Researcher: How does a nanobody grip a patch where greasy side chains lie among positively charged arginines, spread over helix and loop? That is the problem at this site on the UPF0201 protein ENU61_02145, from a Nitrososphaeria archaeon.

The target sequence is: MYIKYFYSPFIYVMTGGMKIRIEAEVYPTESSEKVIQAAKNLFPTINFYLEDRGGVQIVVGEGAGLESLENLKNMFRNRRIRAAARSILRQSNLNGRMVFHMNKQAAYARQASFTEPFTESPLPPIKVEVEADDIDKLIEWLTE

The starting nanobody is: EVQLVESGGGLVQAGGSLRLSCVASGITVEDSALAWYRQPPGNERDWVATIFDGVPAYADSVKGRFTVSRDNAKNTLYLQMNSLEPEDTATYYCWDEDTDIWGQGTLVTVSS

Co-folded model of the target and the binder:
């Protein structure tokens, strides 16, 4: 009954081979509930929680599989920005790992808007990190 | 009515620099997914650079030499082209993804 190590590839495949981690710093001037809501607006199937990292509050969420990105895909399609999104996402691809940043204020207003980390933005971004066996294929799916 | 008007093209020597402008009307550059394309003589249009939400992206052939930017107050998209090569000779177009509107193009000729 303990053949789970032989099924590790199947368990990995059954989770879709794709993992997502989302982090958003909460400034002292922000409501942690609103930051959670902003993240939830982009990734509604992911559960978010607060971590305290050395006095800094971070909203954290983790998920797996394509369903965790389905809402973001629909937002790109509905906004008619799929080619732009594809171009931006392709530049964040690091051999099986992709990191991109979303505007927190836009996310709270239910809009998918990119930003750059550590820019002139008044609020820190929502950081999205995705690992997958084929990031290029994932990007194609996400922006189709 | 959406209009995109490119300007700033011309003849420049290899190694030189040029800045292209694309003045928009009927759309707000700040809110738009905008791109530069180029069409070398006798060839298809090739993607050059995109800017969306203030985030730029570049074709490999121009990375490190070209910079896309916006001036939201002037509703204008820019392409700063440095270290120009003869292979950069093309008509350059700006494009708005949402409306699928193209400008008329501006010709850039890079001589040796």
């Amino acid at each position: 009954m303990y053949i789970k190590y032989f099924y590790s590839p199947f368990i990995y495949v059954m989770t879709g081979g794709m993992k997502i981690r989302i982090e958003a710093e909460v400034y002292p001037t922000e409501s942690s509930e609103k930051v959670i809501q902003a993240a939830k607006n982009l990734f509604p199937t992911i559960n978010f929680y607060l971590e305290d990292r050395g006095g800094v509050q971070i909203v954290v969420g983790e998920g797996a599989g394509l369903e965790s990105l389905e809402n973001l895909k629909n937002m790109f399609r509905n906004r008619r920005i799929r080619a732009a999104a594809r171009s931006i996402l392709r530049q964040s691809n690091l051999n099986g790992r992709m990191v991109f940043h979303m505007n927190k204020q836009a996310a709270y207003a239910r809009q998918a808007s990119f930003t750059e980390p550590f820019t002139e933005s008044p609020l820190p971004p929502i950081k999205v990190e995705v690992e997958a066996d084929d990031i290029d294929k994932l990007i194609e799916w996400l922006t189709e | 009515e959406v209009q995109l008007v490119e300007s700033g093209g011309g003849l420049v020597q290899a190694g030189g620099s040029l800045r292209l402008s694309c003045v928009a009307s009927g759309i707000t550059v700040e809110d738009s997914a905008l791109a530069w394309y180029r069409q070398p003589p006798g060839n298809e249009r090739d993607w050059v650079a995109t800017i969306f939400d203030g985030v730029p992206a570049y074709a490999d052939s121009v990375k490190g030499r070209f910079t896309v930017s916006r001036d939201n107050a002037k509703n204008t998209l820019y392409l700063q082209m440095n270290s120009l090569e003869p292979e950069d000779t093309a008509t350059y177009y700006c494009w708005d993804e949402d409306t699928d509107i193209w400008g008329q193009g501006t010709l850039v000729t890079v001589s040796s």

Modeller: Every structure and outcome here is computed, and none has been confirmed by experiment. Numbering runs sequentially along each chain, following no antibody scheme. Each trial edits the current lead, the best design so far.

Researcher: Does F52Y, in CDR2, affect binding?

Modeller: It seems to: predicted binding weakens sharply. The binder's Phe52 nestles among target Arg79, Ile81, Ala84, Ile88 and Phe114. Tyrosine finds no lasting contact, the pose shifts, and neighbouring Asp53 loses its salt bridge to target Arg79 and its hydrogen bond to the Phe114 backbone. The added hydroxyl probably suits this largely nonpolar patch poorly.

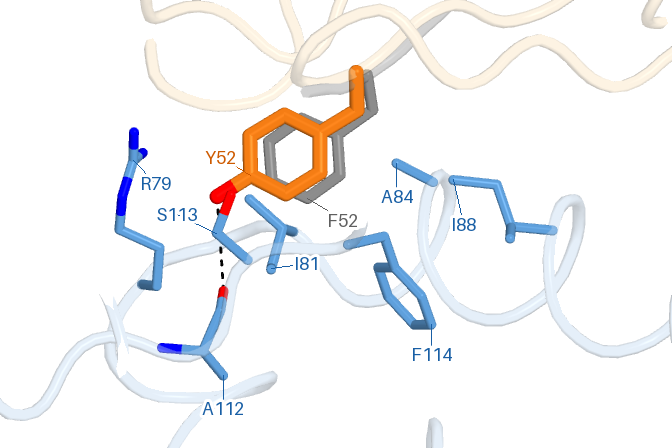
F52Y, with the old side chain gray, the new one orange, and target residues including Ile81, Ile88 and Phe114 blue. Throughout, dashed lines are the polar contacts of just the one model drawn; the text follows the consensus of the predictions, so the two can differ.

Researcher: Rank F52Y+D53F+E97F against the current lead.

Modeller: The lead is predicted to bind far more strongly. The variant has no reliable placement. Besides repeating the tyrosine, it removes the binder's Asp53 and Glu97 carboxylates, which engage target Arg79 and the target backbone. This trial cannot apportion the damage.

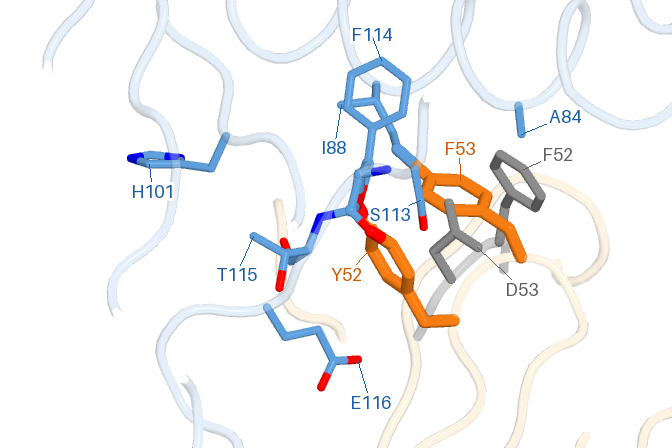
F52Y+D53F near target Ile88, Ser113 and Phe114.

Researcher: What would you expect from E97F alone?

Modeller: Expect much weaker binding. In CDR3, Glu97 hydrogen-bonds to the backbone of target Arg82, Ala83 and Ala84, at the start of a helix. Phenylalanine cannot make those bonds, which may be why no convincing pose emerges.

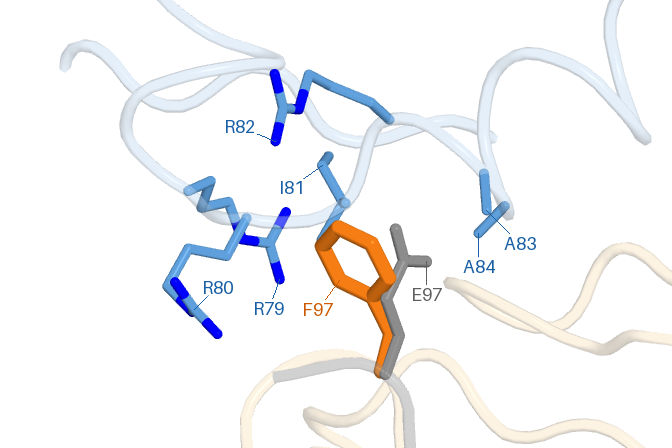
E97F overlaid on the earlier pose, beside target Arg82, Ala83 and Ala84.

Researcher: Is P56T+Y58H+D98E a weaker or stronger partner?

Modeller: Stronger, the prediction suggests, and it becomes the current lead. In CDR2, Pro56 only grazes target Gln91 and Glu116, whereas Thr56 makes a backbone hydrogen bond to Gln91. Binder position 58 stays peripheral. In CDR3, Glu98 moves its salt bridge from target Arg80 to Arg79 and adds contact with Ile81. The binder's Asp31 gains a backbone hydrogen bond to that same Arg79, while Asp53 loses its bridge. No single edit can take the credit.

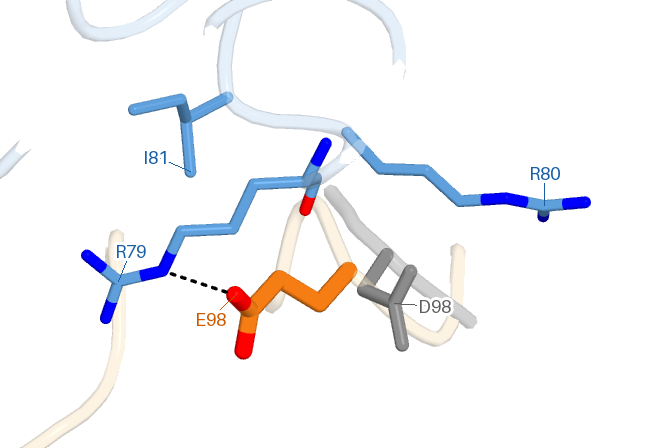
D98E beside target Arg79, Arg80 and Ile81.

Researcher: Tell me whether E98Q affects binding.

Modeller: It seems to: predicted binding improves, and the edit is carried forward. Gln98 still rests against target Arg80 and Ile81, but exchanges the Arg79 salt bridge for a hydrogen bond to that residue's backbone. The binder's Asp31 loses its bond to Arg79. Apparently this position needs no negative charge, even beside arginines.

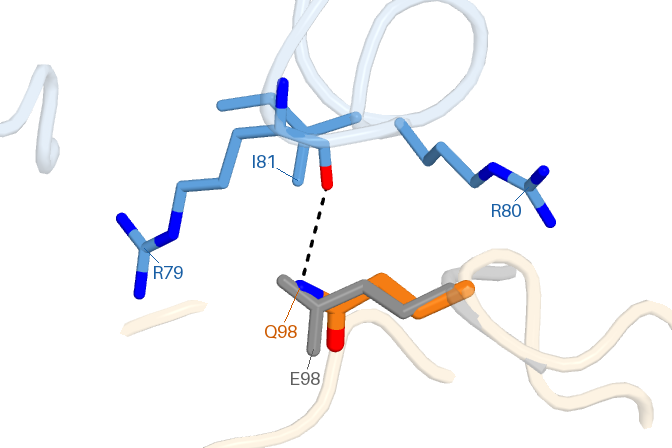
E98Q beside target Arg79, Arg80 and Ile81.

Researcher: Which binds more strongly, F52P or the current lead?

Modeller: The lead, by a wide predicted margin. The variant cannot be placed with confidence. Proline removes the ring lying against target Ile81, Ala84 and Ile88, and may also distort CDR2.

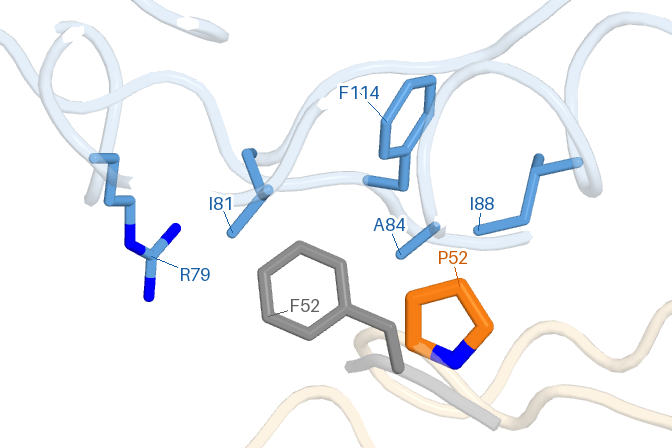
F52P overlaid on the earlier pose, among target Ile81, Ala84 and Ile88.

Researcher: What would you expect from V55I?

Modeller: Expect roughly unchanged binding, so the lead stays. Either side chain at this CDR2 position touches target Ile88, Phe114, Thr115 and Glu116, and the extra carbon finds no new partner. Nearby, binder Phe52 loses contact with target Phe114, and binder Asp53 loses a hydrogen bond to target Ser113, without evident cost.

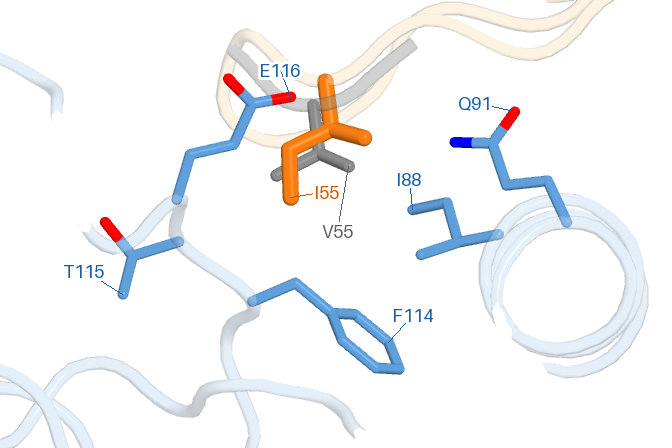
V55I against target Ile88, Phe114, Thr115 and Glu116.

Researcher: Is E97Q a weaker or stronger partner?

Modeller: Far weaker, as modelled. Yet Gln97 keeps the hydrogen bonds to the backbone of target Arg82, Ala83 and Ala84, and the same packing, so the contacts do not explain it. My inference is that charge matters: a carboxylate complements the partially positive start of a helix, especially with arginines nearby.

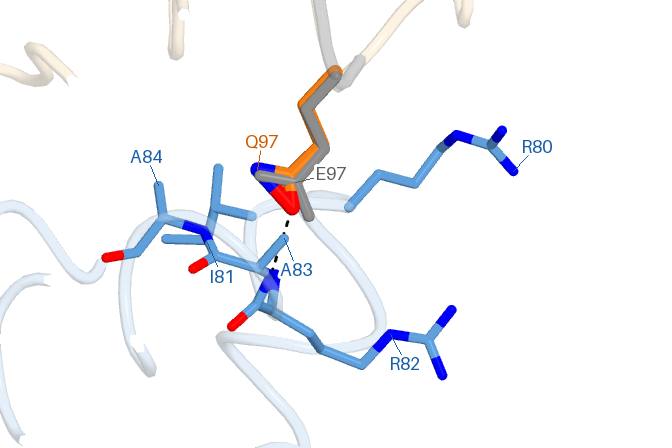
E97Q beside target Arg82, Ala83 and Ala84.

Researcher: Does G54P change binding?

Modeller: It doesn't appear to in the prediction, and glycine stays. Gly54 in CDR2 has no consistent target partner. Proline reaches target Thr115, but binder Phe52 lets go of target Ala84 and Phe114, and binder Asp53 loses its bond to target Ser113. The gain and losses may cancel.

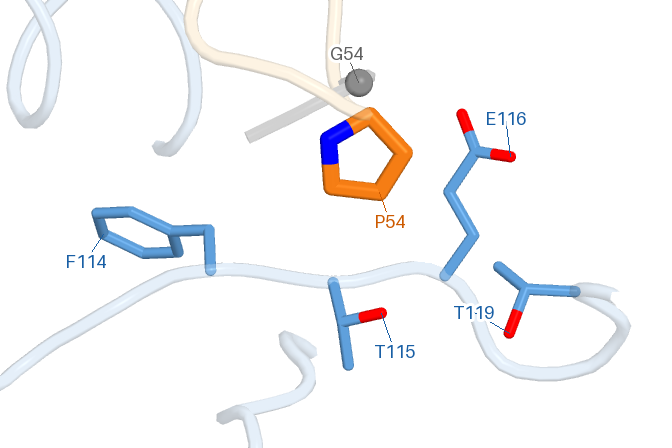
G54P near target Phe114, Thr115 and Glu116.

Researcher: Rank F52L+D53Y+A57M against the current lead.

Modeller: The lead is predicted to be far stronger. No dependable pose remains after these CDR2 edits replace the Phe52 ring, remove the Asp53 carboxylate that bonds to target Ser113 and Phe114, and enlarge binder Ala57 against target Ser87. Any could contribute, so leucine itself cannot be judged.

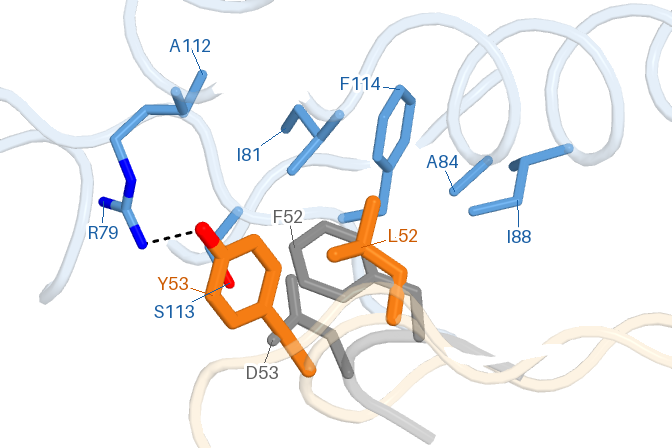
F52L+D53Y near target Arg79, Ile81, Ser113 and Phe114.

Researcher: What should I expect from F52W?

Modeller: Expect weaker binding, most likely. Tryptophan still reaches target Arg79, Ile81, Ile88 and Phe114, but no longer Ala84. The larger ring probably sits less snugly against the helix.

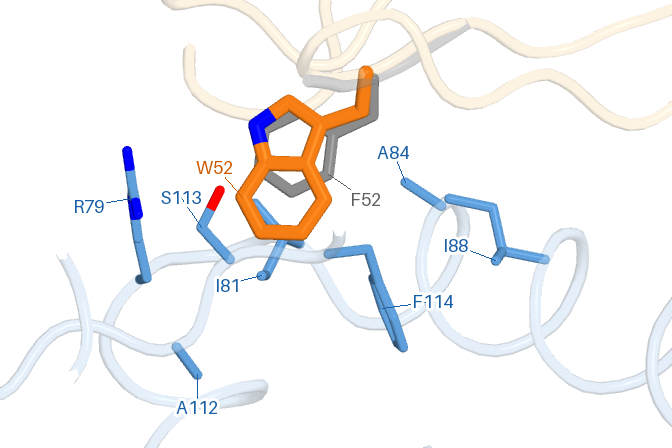
F52W among target Ile81, Ala84, Ile88 and Phe114.

Researcher: Does F52I make a weaker or stronger partner?

Modeller: Stronger, by prediction, and it becomes the current lead. Ile52 gives up target Arg79 and Phe114 but keeps Ile81, Ala84 and Ile88. The binder's Ala33, Thr50 and Ala57 gain contact with target Ile81, Ser87 and Ile88 respectively, although binder Asp53 loses its hydrogen bond to target Ser113. A compact, branched hydrophobe may let the surrounding surface settle closer.

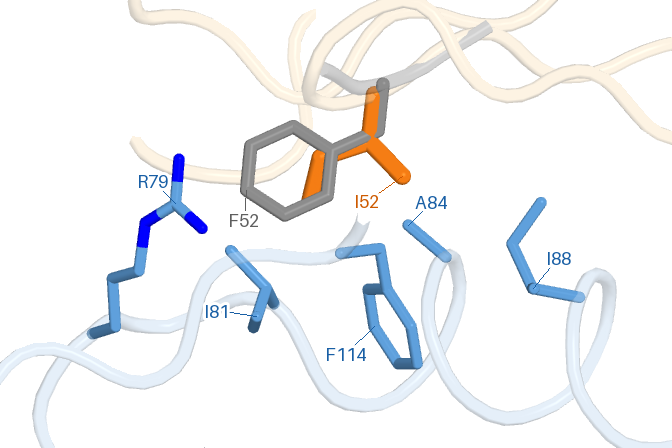
F52I among target Ile81, Ala84 and Ile88.

Researcher: Tell me whether D53K affects binding.

Modeller: It seems to: computed binding falls steeply. In this lead, Asp53 forms a salt bridge with target Arg79, touches Ser113 and hydrogen-bonds to the Phe114 backbone. With lysine, the pose becomes uncertain, plausibly because a positive charge now faces the arginine and the hydrogen-bond acceptor is gone.

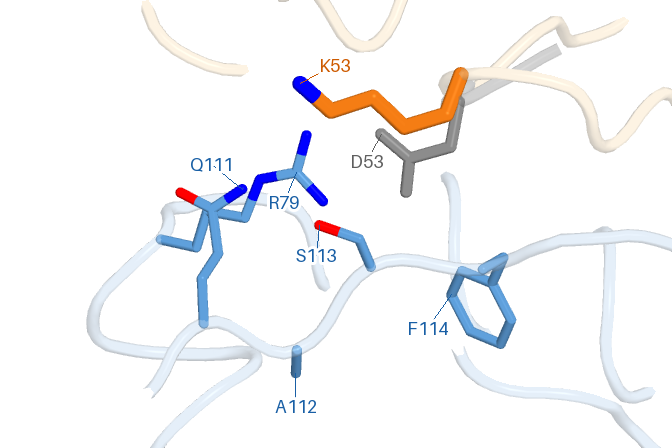
D53K overlaid on the earlier pose, near target Arg79, Ser113 and Phe114.

Researcher: How does V55I rank, now that the lead carries Ile52?

Modeller: The two look equivalent in predicted binding, so valine stays. Isoleucine again meets target Ile88, Phe114, Thr115 and Glu116, just as valine does. This spot seems to tolerate the extra bulk without rewarding it.

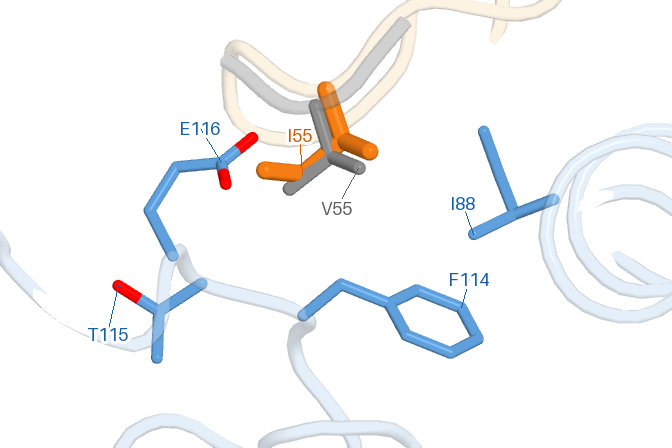
V55I beside target Ile88, Phe114, Thr115 and Glu116.

Researcher: What would you expect from A33R+D53E+E97K?

Modeller: Expect much weaker binding. The variant has no trustworthy pose. A bulky arginine replaces CDR1's Ala33 beside target Ile81, the acid at binder position 53 lengthens, and position 97 reverses charge. Repulsion from the target's arginines is plausible, but the edits are not separated.

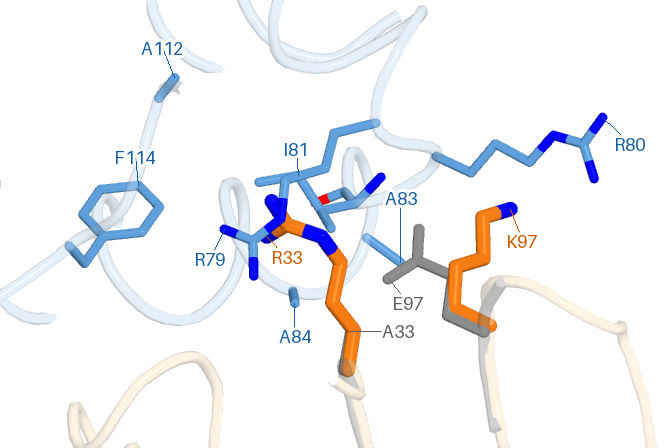
A33R+E97K overlaid on the earlier pose, near target Arg79, Arg80, Ile81 and Ala83.

Researcher: Is A33G a weaker or stronger partner?

Modeller: Apparently neither, as modelled, and alanine is retained. Glycine loses the contact with target Ile81 and only brushes Ala84, suggesting that the alanine methyl contributes little.

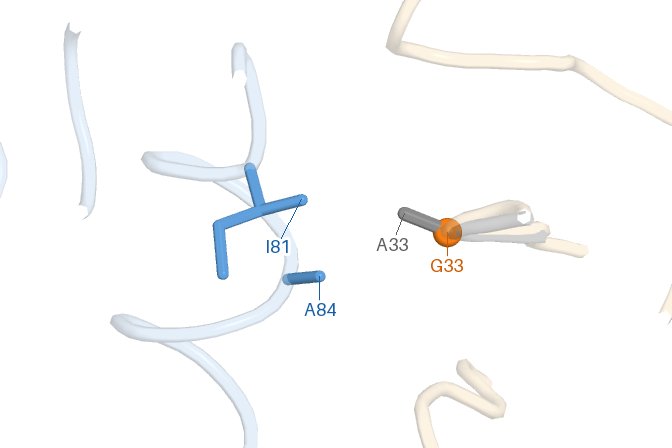
A33G near target Ile81 and Ala84.

Researcher: Does I52F+D53E+T56I affect binding?

Modeller: It seems to: predicted binding weakens. Phe52 regains target Arg79 and Phe114 but loses Ile88, and the contacts that binder Ala33, Thr50 and Ala57 gained with Ile52 disappear. Binder Glu53 keeps the bridge to target Arg79 but hydrogen-bonds to Ser113 instead of the Phe114 backbone. Binder Ile56 preserves the backbone bond to target Gln91. Undoing F52I probably contributes, though the other edits may too.

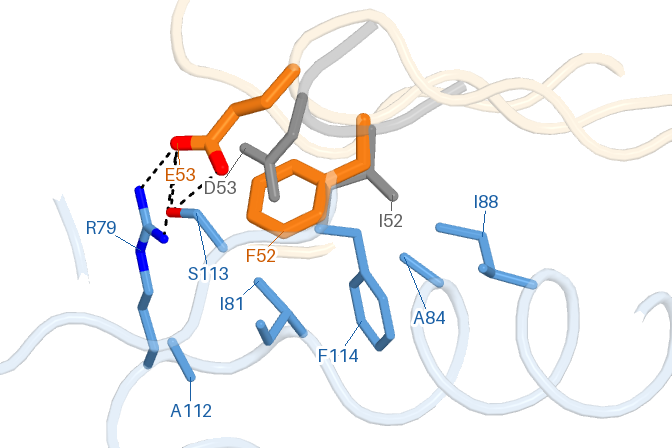
I52F+D53E near target Arg79, Ile88, Ser113 and Phe114.

Researcher: Which design comes out best overall?

Modeller: The one carrying F52I+P56T+Y58H+D98Q relative to the start. It is predicted to bind far better than the starting nanobody, with a confidently modelled interface.

Its sequence is: EVQLVESGGGLVQAGGSLRLSCVASGITVEDSALAWYRQPPGNERDWVATIIDGVTAHADSVKGRFTVSRDNAKNTLYLQMNSLEPEDTATYYCWDEQTDIWGQGTLVTVSS

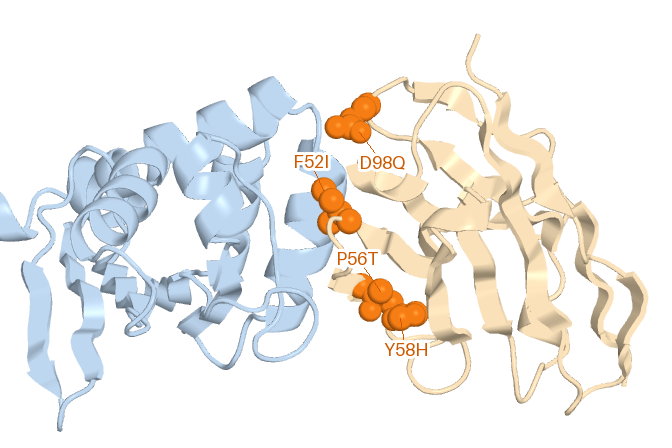
The whole final complex, with the target pale blue, the binder pale orange, and side chains that differ from the start as orange spheres.

Researcher: So what does this target want from a binder?

Modeller: The predictions favor a compact hydrophobic centre flanked by well-placed acids. At binder position 52, isoleucine does best against target Ile81, Ala84 and Ile88. At binder position 55, valine or isoleucine covers the loop around target Phe114.

They also favor binder Glu97 at the start of the target helix, where even glutamine falls far short, and binder Asp53 between target Arg79 and the Phe114 backbone. At binder position 98, neutral glutamine outranks glutamate. Binder Thr56 adds a backbone bond to target Gln91, though its own contribution is not isolated.

The predictions argue against tyrosine, tryptophan or proline at binder position 52, lysine at 53, and giving up the negative charge at 97.